# Minibinder design against a DUF72 domain-containing protein

The target is a DUF72 domain-containing protein, and the sequence used here may cover only one domain of it. The binding site spans several loops and the helices and strands beside them. The binder is a 69-residue minibinder. All structures and binding effects described here are computed predictions, not experimental findings.

Target sequence: MPNTTRYLVGTAGWSLPKEEQPHFPPPEAGTHLTRYAAVLPAVEINSSFYRPHRPSSYARWAASVPASFRFAVKIPRTITHERKLADAADLLDAFLPGPAALGETLGCLLVQLPPSLALDPRVATRFLADLRARHDGPVAIEPRHATWFTPAAESMLRDARIARVAADPPRAAGDGEPGGFDGFAYYRLHGAPRIYYSNYDDAYLDALAARLRAHAGDAWCIFDNTALGAAWTNARTLLHRLRT

Starting binder sequence: DDDDEYDMSPIPMPLEDVDEDEDDEDDPSNVFEEFEDQFDDDDGDFEIDVYPGEDEDGREVYIVELYER

On the target, the site includes a loop from Gly13 to Pro17, an aromatic pair at Tyr196 and Tyr197, and a charged cluster around Lys74, Arg144 and Arg188. Substitutions always refer to the binder. Each variant is built on and compared with the reference, the best design so far, which is initially the starting sequence.

## Contacts around target Trp14 and His32

The first variant combines M8L and E68D. Binder Met8, in the first strand, lies against target Ser47 and Arg51. Binder Glu68, in the third strand, touches target Thr31 and His32 and hydrogen-bonds to the His32 backbone.

The variant ranks lower than the reference and is dropped. Leu8 sits against target Ser15 and Trp232 instead, and Asp68 has no stable partner. Aspartate may be too short to hold the same contacts, but either substitution could be responsible.

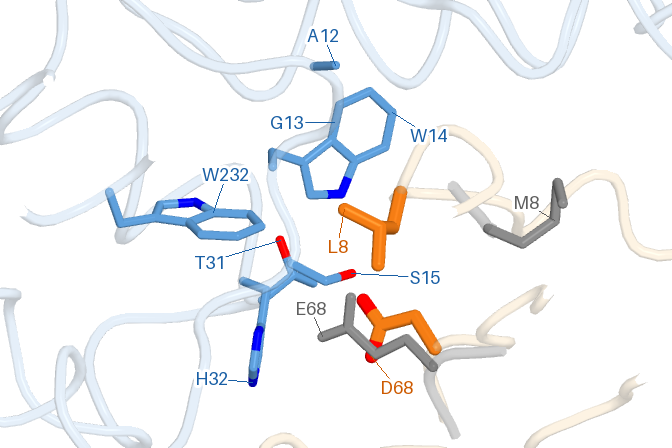
M8L and E68D near target Ser15, Thr31, His32 and Trp232, with old side chains in gray, new ones in orange and target residues in blue. The close-ups each come from a single predicted structure, whose polar contacts are dashed; the text goes by what most predictions agree on, which may be fewer bonds.

Another variant carries D7Q, F35Y and E68D. Binder Asp7, in a loop, rests on target Trp14, forms a salt bridge with Arg60 and hydrogen-bonds to Trp61. Binder Phe35, in the helix, only grazes target Ala227 and Leu228, while Glu68 meets the target at Thr31 and His32.

This combination underperforms in silico and is set aside. Gln7 touches target Gly13 and Trp14 without the salt bridge or hydrogen bond, Tyr35 remains peripheral, and Asp68 keeps only the bond to the His32 backbone. Losing the charge pair with Arg60 is one plausible cost among several.

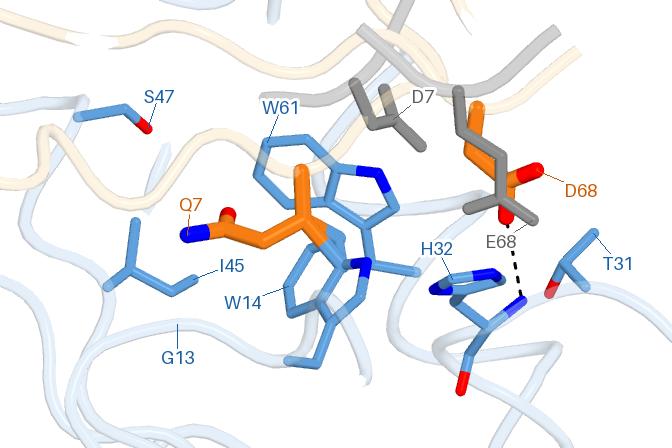
D7Q and E68D with target Gly13, Trp14, Thr31, His32 and Trp61.

## The binder helix and target Ser15 to Lys18

F39W and D40G alter the end of the binder helix and the loop after it. Phe39 contacts target Pro17, and Asp40 hydrogen-bonds through its backbone to target Lys18.

The pair outperforms the reference in silico, and both substitutions are carried forward. Trp39 spreads across target Ser15, Leu16, Pro17 and Trp232 and hydrogen-bonds to the Ala227 backbone. Gly40 retains the Lys18 bond, which needs no side chain. The larger indole ring probably fills this space better, although the glycine may also contribute.

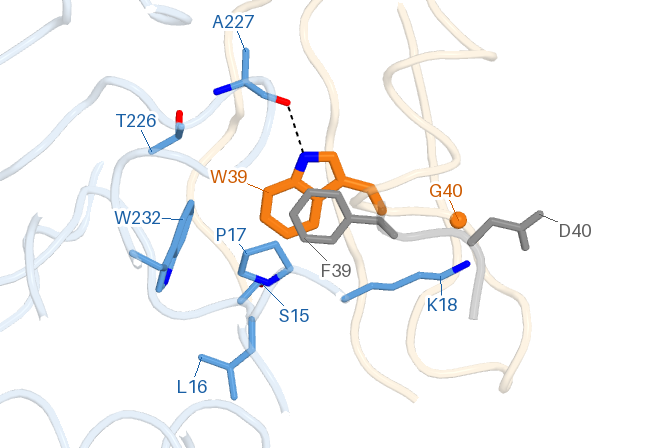
F39W and D40G beside target Ser15, Leu16, Pro17, Lys18, Ala227 and Trp232.

W39H replaces that tryptophan, the binder's link between the target's Ser15 to Pro17 stretch, Ala227 and Trp232.

The variant ranks far lower, so Trp39 stays. The model cannot place this binder on the target with confidence, leaving no new contacts to interpret. Histidine is smaller and more polar, and likely cannot supply the same nonpolar surface.

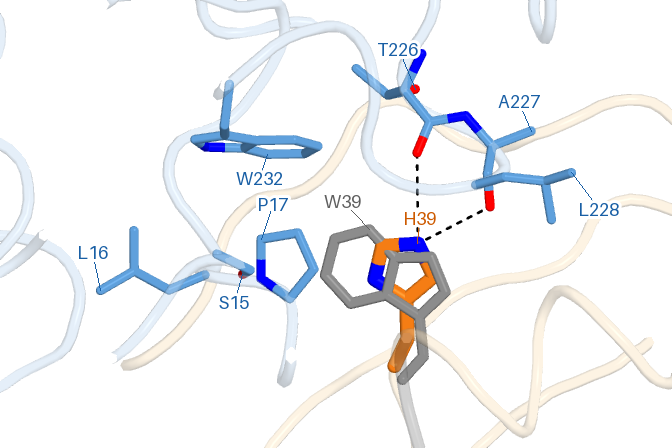
W39H with target Ser15, Leu16, Pro17, Ala227 and Trp232.

## The second and third strands of the binder

F46V and D55W both fall in the binder's second strand. Phe46 lies against target Ser15 and His32, and Asp55 touches and hydrogen-bonds to target Tyr196.

Together they underperform by a wide margin and are not kept. The binder shifts on the target, and Val46 makes no lasting contact, while Trp55 still touches and bonds to Tyr196. Removing the aromatic ring at 46 or adding bulk at 55 could each explain the displacement.

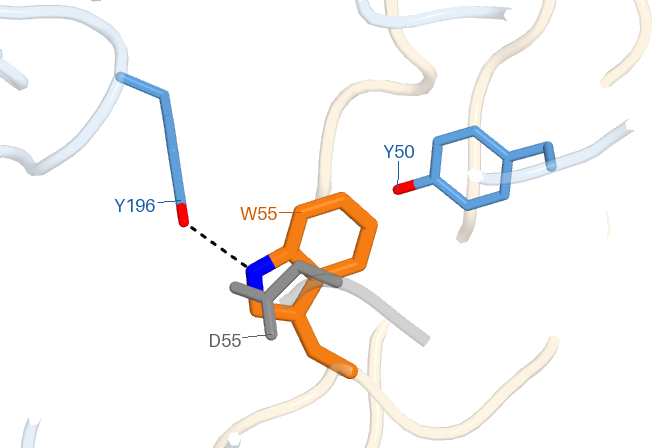
D55W near target Tyr50 and Tyr196.

E68K reverses the charge of the binder glutamate that touches target Thr31 and His32 and bonds to the His32 backbone.

On its own, this substitution ranks far below the reference, and Glu68 is retained. Lys68 finds no consistent partner. A carboxylate can accept a hydrogen bond from a backbone NH, which lysine's amine cannot do. Together with the aspartate variants, this suggests that both acceptor chemistry and reach matter here.

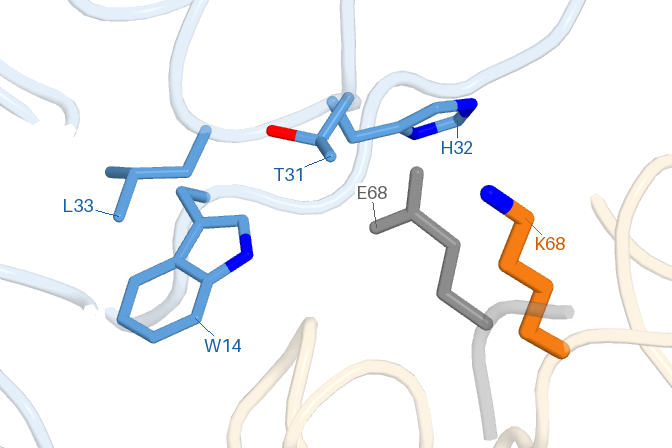
E68K near target Thr31, His32 and Leu33.

D3E, F46Q and E54L are introduced together. Binder Asp3, in the N-terminal loop, touches target Arg54. In the second strand, Phe46 contacts target Ser15 and His32, and the Glu54 backbone bonds to target Tyr50.

The result ranks lower, leaving the reference unchanged. Glu3 has no regular contact, Leu54 preserves the backbone bond, and Gln46 trades the ring's packing for a hydrogen bond to target His32. As with valine, the result fits a preference for an aromatic residue at 46, though neither variant isolates it.

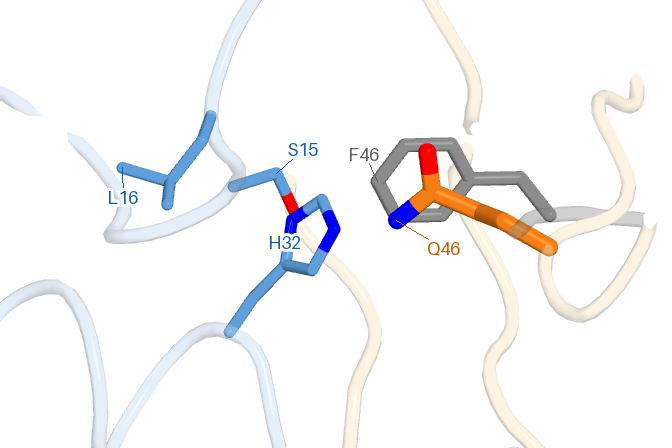
F46Q with target Ser15, Leu16 and His32.

## The helix face at target Leu228

E34M changes a residue of the binder helix that rests against target Leu228.

The variant ranks about level with the reference and is not adopted. Met34 touches the same leucine. Both side chains offer a flexible run of carbons, which may be all this contact uses.

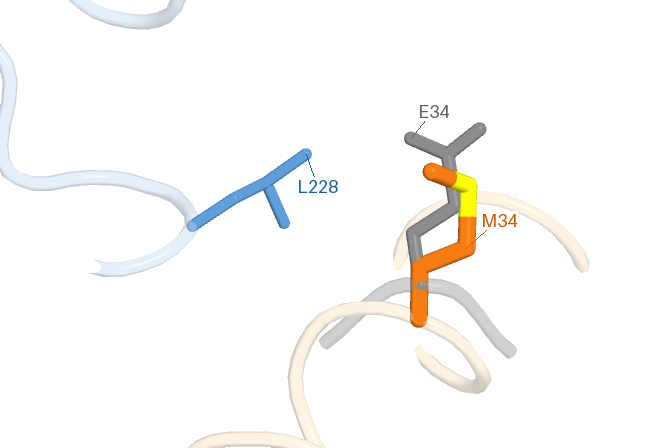
E34M beside target Leu228.

## The first strand and the neighboring target loops

S9N lengthens a small polar residue in the binder's first strand. Ser9 makes hydrogen bonds to the target backbone around Gly13, Glu44 and Asn46, and also lies against Asn46.

This variant ranks higher and becomes the reference. Asn9 settles against target Gly13 and Trp14 and hydrogen-bonds to Ser15. The longer amide appears to fit this loop well enough to outweigh the bonds that serine gives up.

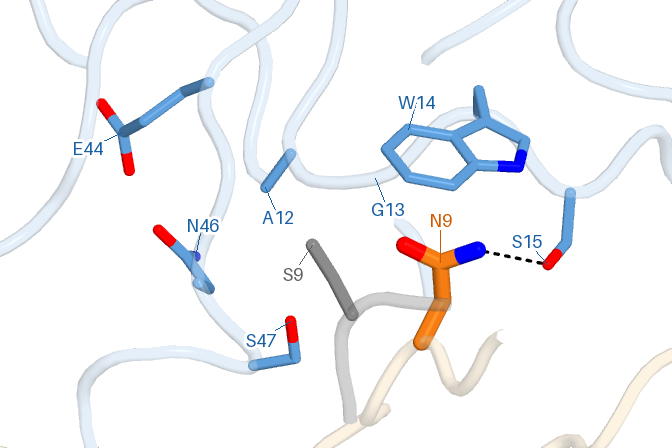
S9N among target Gly13, Trp14, Ser15, Glu44 and Asn46.

M8L is now made alone, replacing the binder methionine that contacts target Ser47 and Arg51.

It underperforms the reference, so Met8 remains. Leu8 touches target Ser47 and His53 and bonds to Ser47 through its backbone, but no longer meets Arg51. Both leucine variants lose that contact, so the longer, unbranched methionine may suit this surface better.

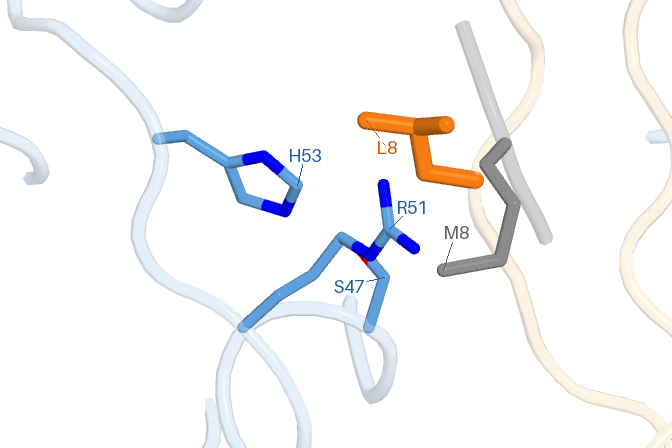
M8L with target Ser47, Arg51 and His53.

## Contacts at target Pro17, Ala227 and the charged cluster

W39H is applied to the reference that now carries Asn9. Binder Trp39 still covers target Ser15, Leu16, Pro17 and Trp232 and bonds to the Ala227 backbone.

The substitution again ranks far lower and is discarded. This time there is a pose to read: His39 touches target Pro17 and bonds to the backbone of Thr226 and Ala227, but leaves Ser15, Leu16 and Trp232 uncovered. Hydrogen bonding apparently cannot make up for the indole's broad packing.

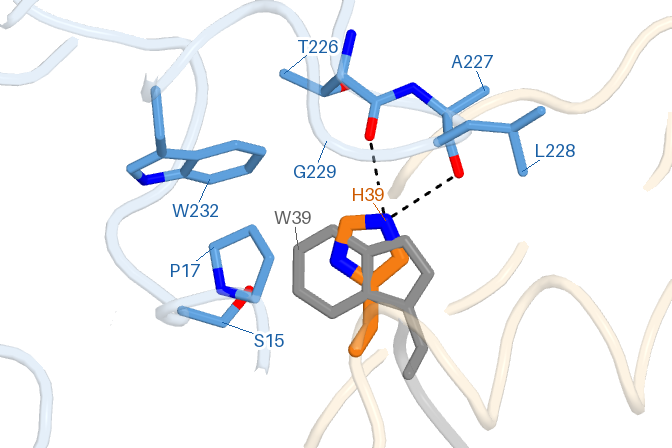
W39H near target Ser15, Pro17, Thr226, Ala227 and Trp232.

D7W, Q38V and E56K change separate parts of the binder. Asp7 engages target Trp14, Arg60 and Trp61. Gln38, in the helix, touches target Pro17, Glu19 and Leu228 and hydrogen-bonds with Lys18 and Glu19. Glu56, in a loop, forms salt bridges with target Lys74, Arg144 and Arg188 and bonds to His190, though the acidic Glu142 and Asp224 are also close.

The variant falls far below the reference in the ranking and is dropped. No reliable pose emerges. Putting lysine among basic target residues is a likely cause, but the other substitutions also remove polar side chains with established partners.

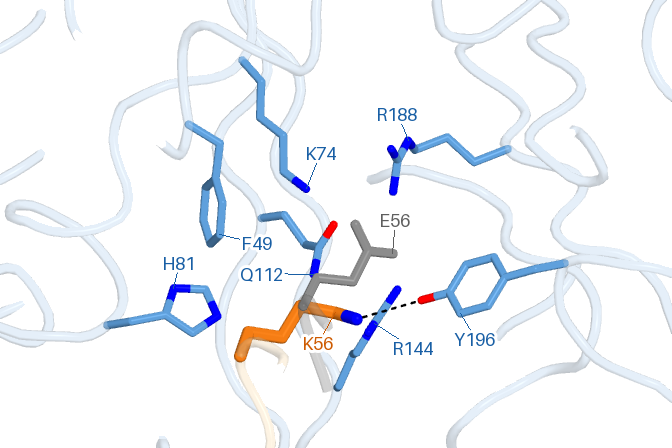
E56K with target Lys74, His81, Gln112, Arg144 and Arg188.

M13I changes a residue in the binder's first strand that only brushes target Tyr197.

The ranking is essentially unchanged, and Met13 is kept. Ile13 contacts target Ala227 with no evident benefit, which suggests a peripheral position that accepts either nonpolar side chain.

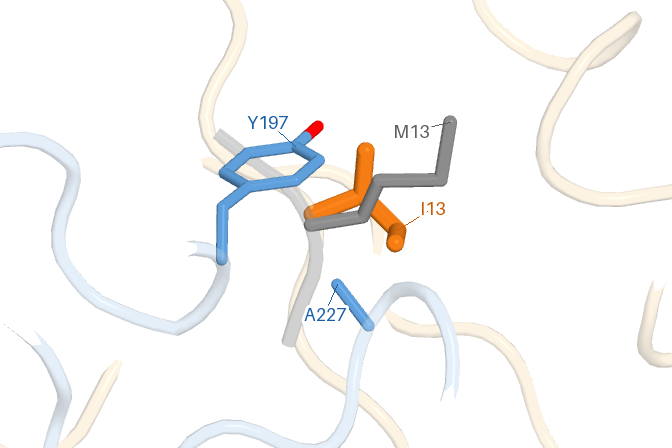
M13I with target Tyr197 and Ala227.

I11E is paired with E68N. Binder Ile11, in the first strand, rests on target Ala227, while Glu68 touches target His32 and bonds to its backbone.

This pair underperforms heavily in silico and is not retained. Its placement on the target is too uncertain to yield contacts. A charge against the small nonpolar Ala227 may be costly, as may a shorter, neutral residue at 68, and the effects cannot be separated.

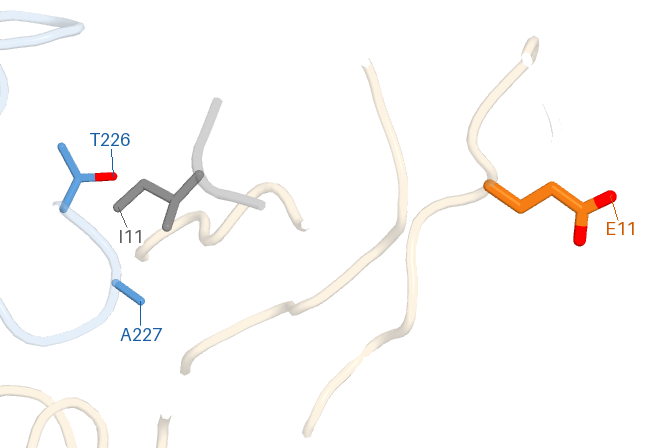
I11E near target Thr226 and Ala227, with the variant laid onto the reference pose.

## The binder turn near target Pro114 to Ser116

M13I, G58E and L66I all change binder residues with little or no hold on the target. Met13 brushes target Tyr197. In the third strand, Gly58 has no stable contact and Leu66 grazes target Ser15.

The combination ranks lower and is left behind. Glu58 reaches target Pro114 and Pro115 and hydrogen-bonds to Ser116, Ile13 meets Tyr197, and Ile66 stays marginal. Elsewhere, binder Asp7 loses its bonds to target Arg60 and Trp61, and binder Pro14 its backbone bond to Tyr197. These losses may outweigh the gains, but the contacts do not show which substitution causes them.

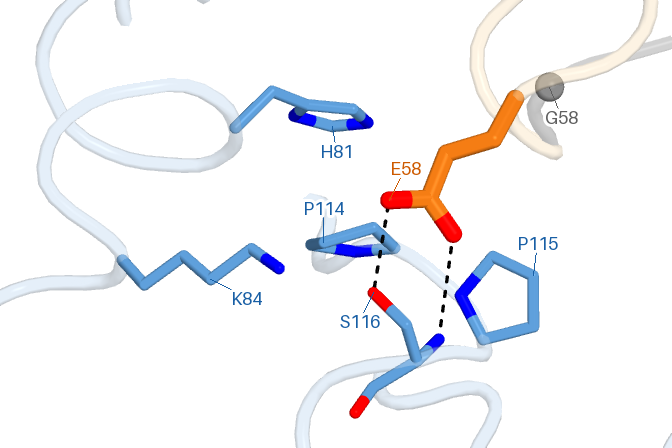
G58E near target His81, Lys84, Pro114, Pro115 and Ser116.

G58E also appears with P10I and D57S. Binder Pro10, in the first strand, contacts target Asn46, Ser47 and Tyr50. Asp57, in the loop, touches target Pro115 and forms salt bridges with Arg144 and Arg171, while Gly58 has no partner.

This set outperforms the reference, and all three substitutions are carried forward. Ile10 keeps the packing on target Ser47 and Tyr50 and adds a backbone hydrogen bond to Asn46, plausibly using the NH that proline lacks. Ser57 hydrogen-bonds to target Arg144, and Glu58 again engages Pro114, Pro115 and Ser116. No single substitution can be credited, especially as Glu58 makes the same contacts in a lower-ranking variant.

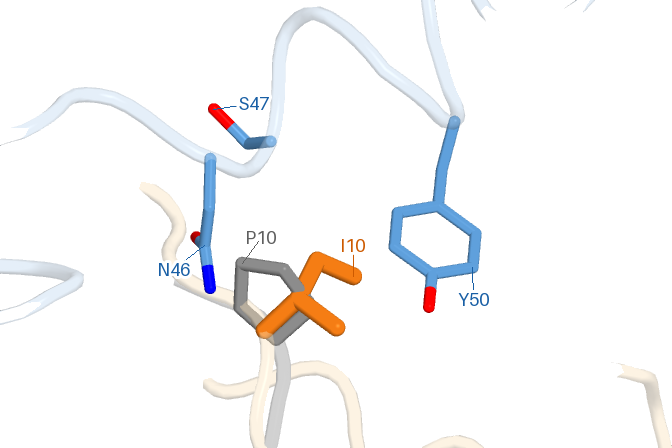
P10I with target Asn46, Ser47 and Tyr50.

Q38K is combined with S57D. Binder Gln38 touches target Pro17, Glu19 and Leu228 within a web of hydrogen bonds to Lys18, Glu19 and Leu228. Binder Ser57 bonds to target Arg144.

The variant ranks about the same, so the reference stands. Lys38 keeps the backbone bond to target Lys18 and the Leu228 contact, and forms a salt bridge with Glu19. Asp57 restores the salt bridges with target Arg144 and Arg171. The new charge pairs may simply offset the lost hydrogen bonds, or the substitutions may cancel each other.

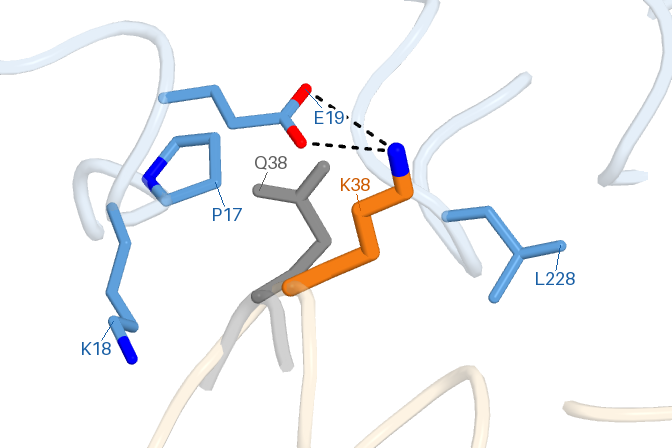
Q38K beside target Pro17, Lys18, Glu19 and Leu228.

## The complete interface

The best design overall carries S9N, P10I, F39W, D40G, D57S and G58E. It ranks far higher than the starting binder, and its interface is predicted with confidence.

Final binder sequence: DDDDEYDMNIIPMPLEDVDEDEDDEDDPSNVFEEFEDQWGDDDGDFEIDVYPGEDESEREVYIVELYER

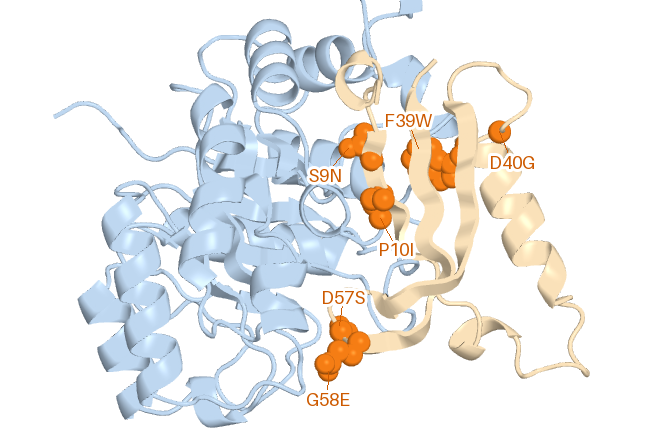
The whole final complex, with the target in pale blue, the binder in pale orange and side chains that differ from the start as orange spheres.

The predictions most clearly favor a large aromatic side chain at binder position 39, covering target Ser15 to Pro17 and Trp232, and a glutamate at 68 that reaches the backbone of target His32. Histidine at 39 and lysine at 68 are each strongly disfavored on their own. In the first strand, the models prefer asparagine to serine at 9, against target Gly13 to Ser15, and methionine to leucine at 8.

Other preferences rest on combined substitutions and are less certain. The predictions favor acidic binder residues at 56, facing target Lys74, Arg144 and Arg188, and at 7, facing Arg60. They also favor an aromatic ring at 46 against target His32 and a nonpolar residue at 11 against Ala227. Ile10, Ser57 and Glu58 are supported as a set.

Binder positions 13 and 34 tolerate the nonpolar replacements tried, and 38 and 57 accept lysine and aspartate together. The changes to avoid, by these predictions, are those that shrink the aromatic contacts, reverse the charge at 56 or 68, or put a charge against target Ala227.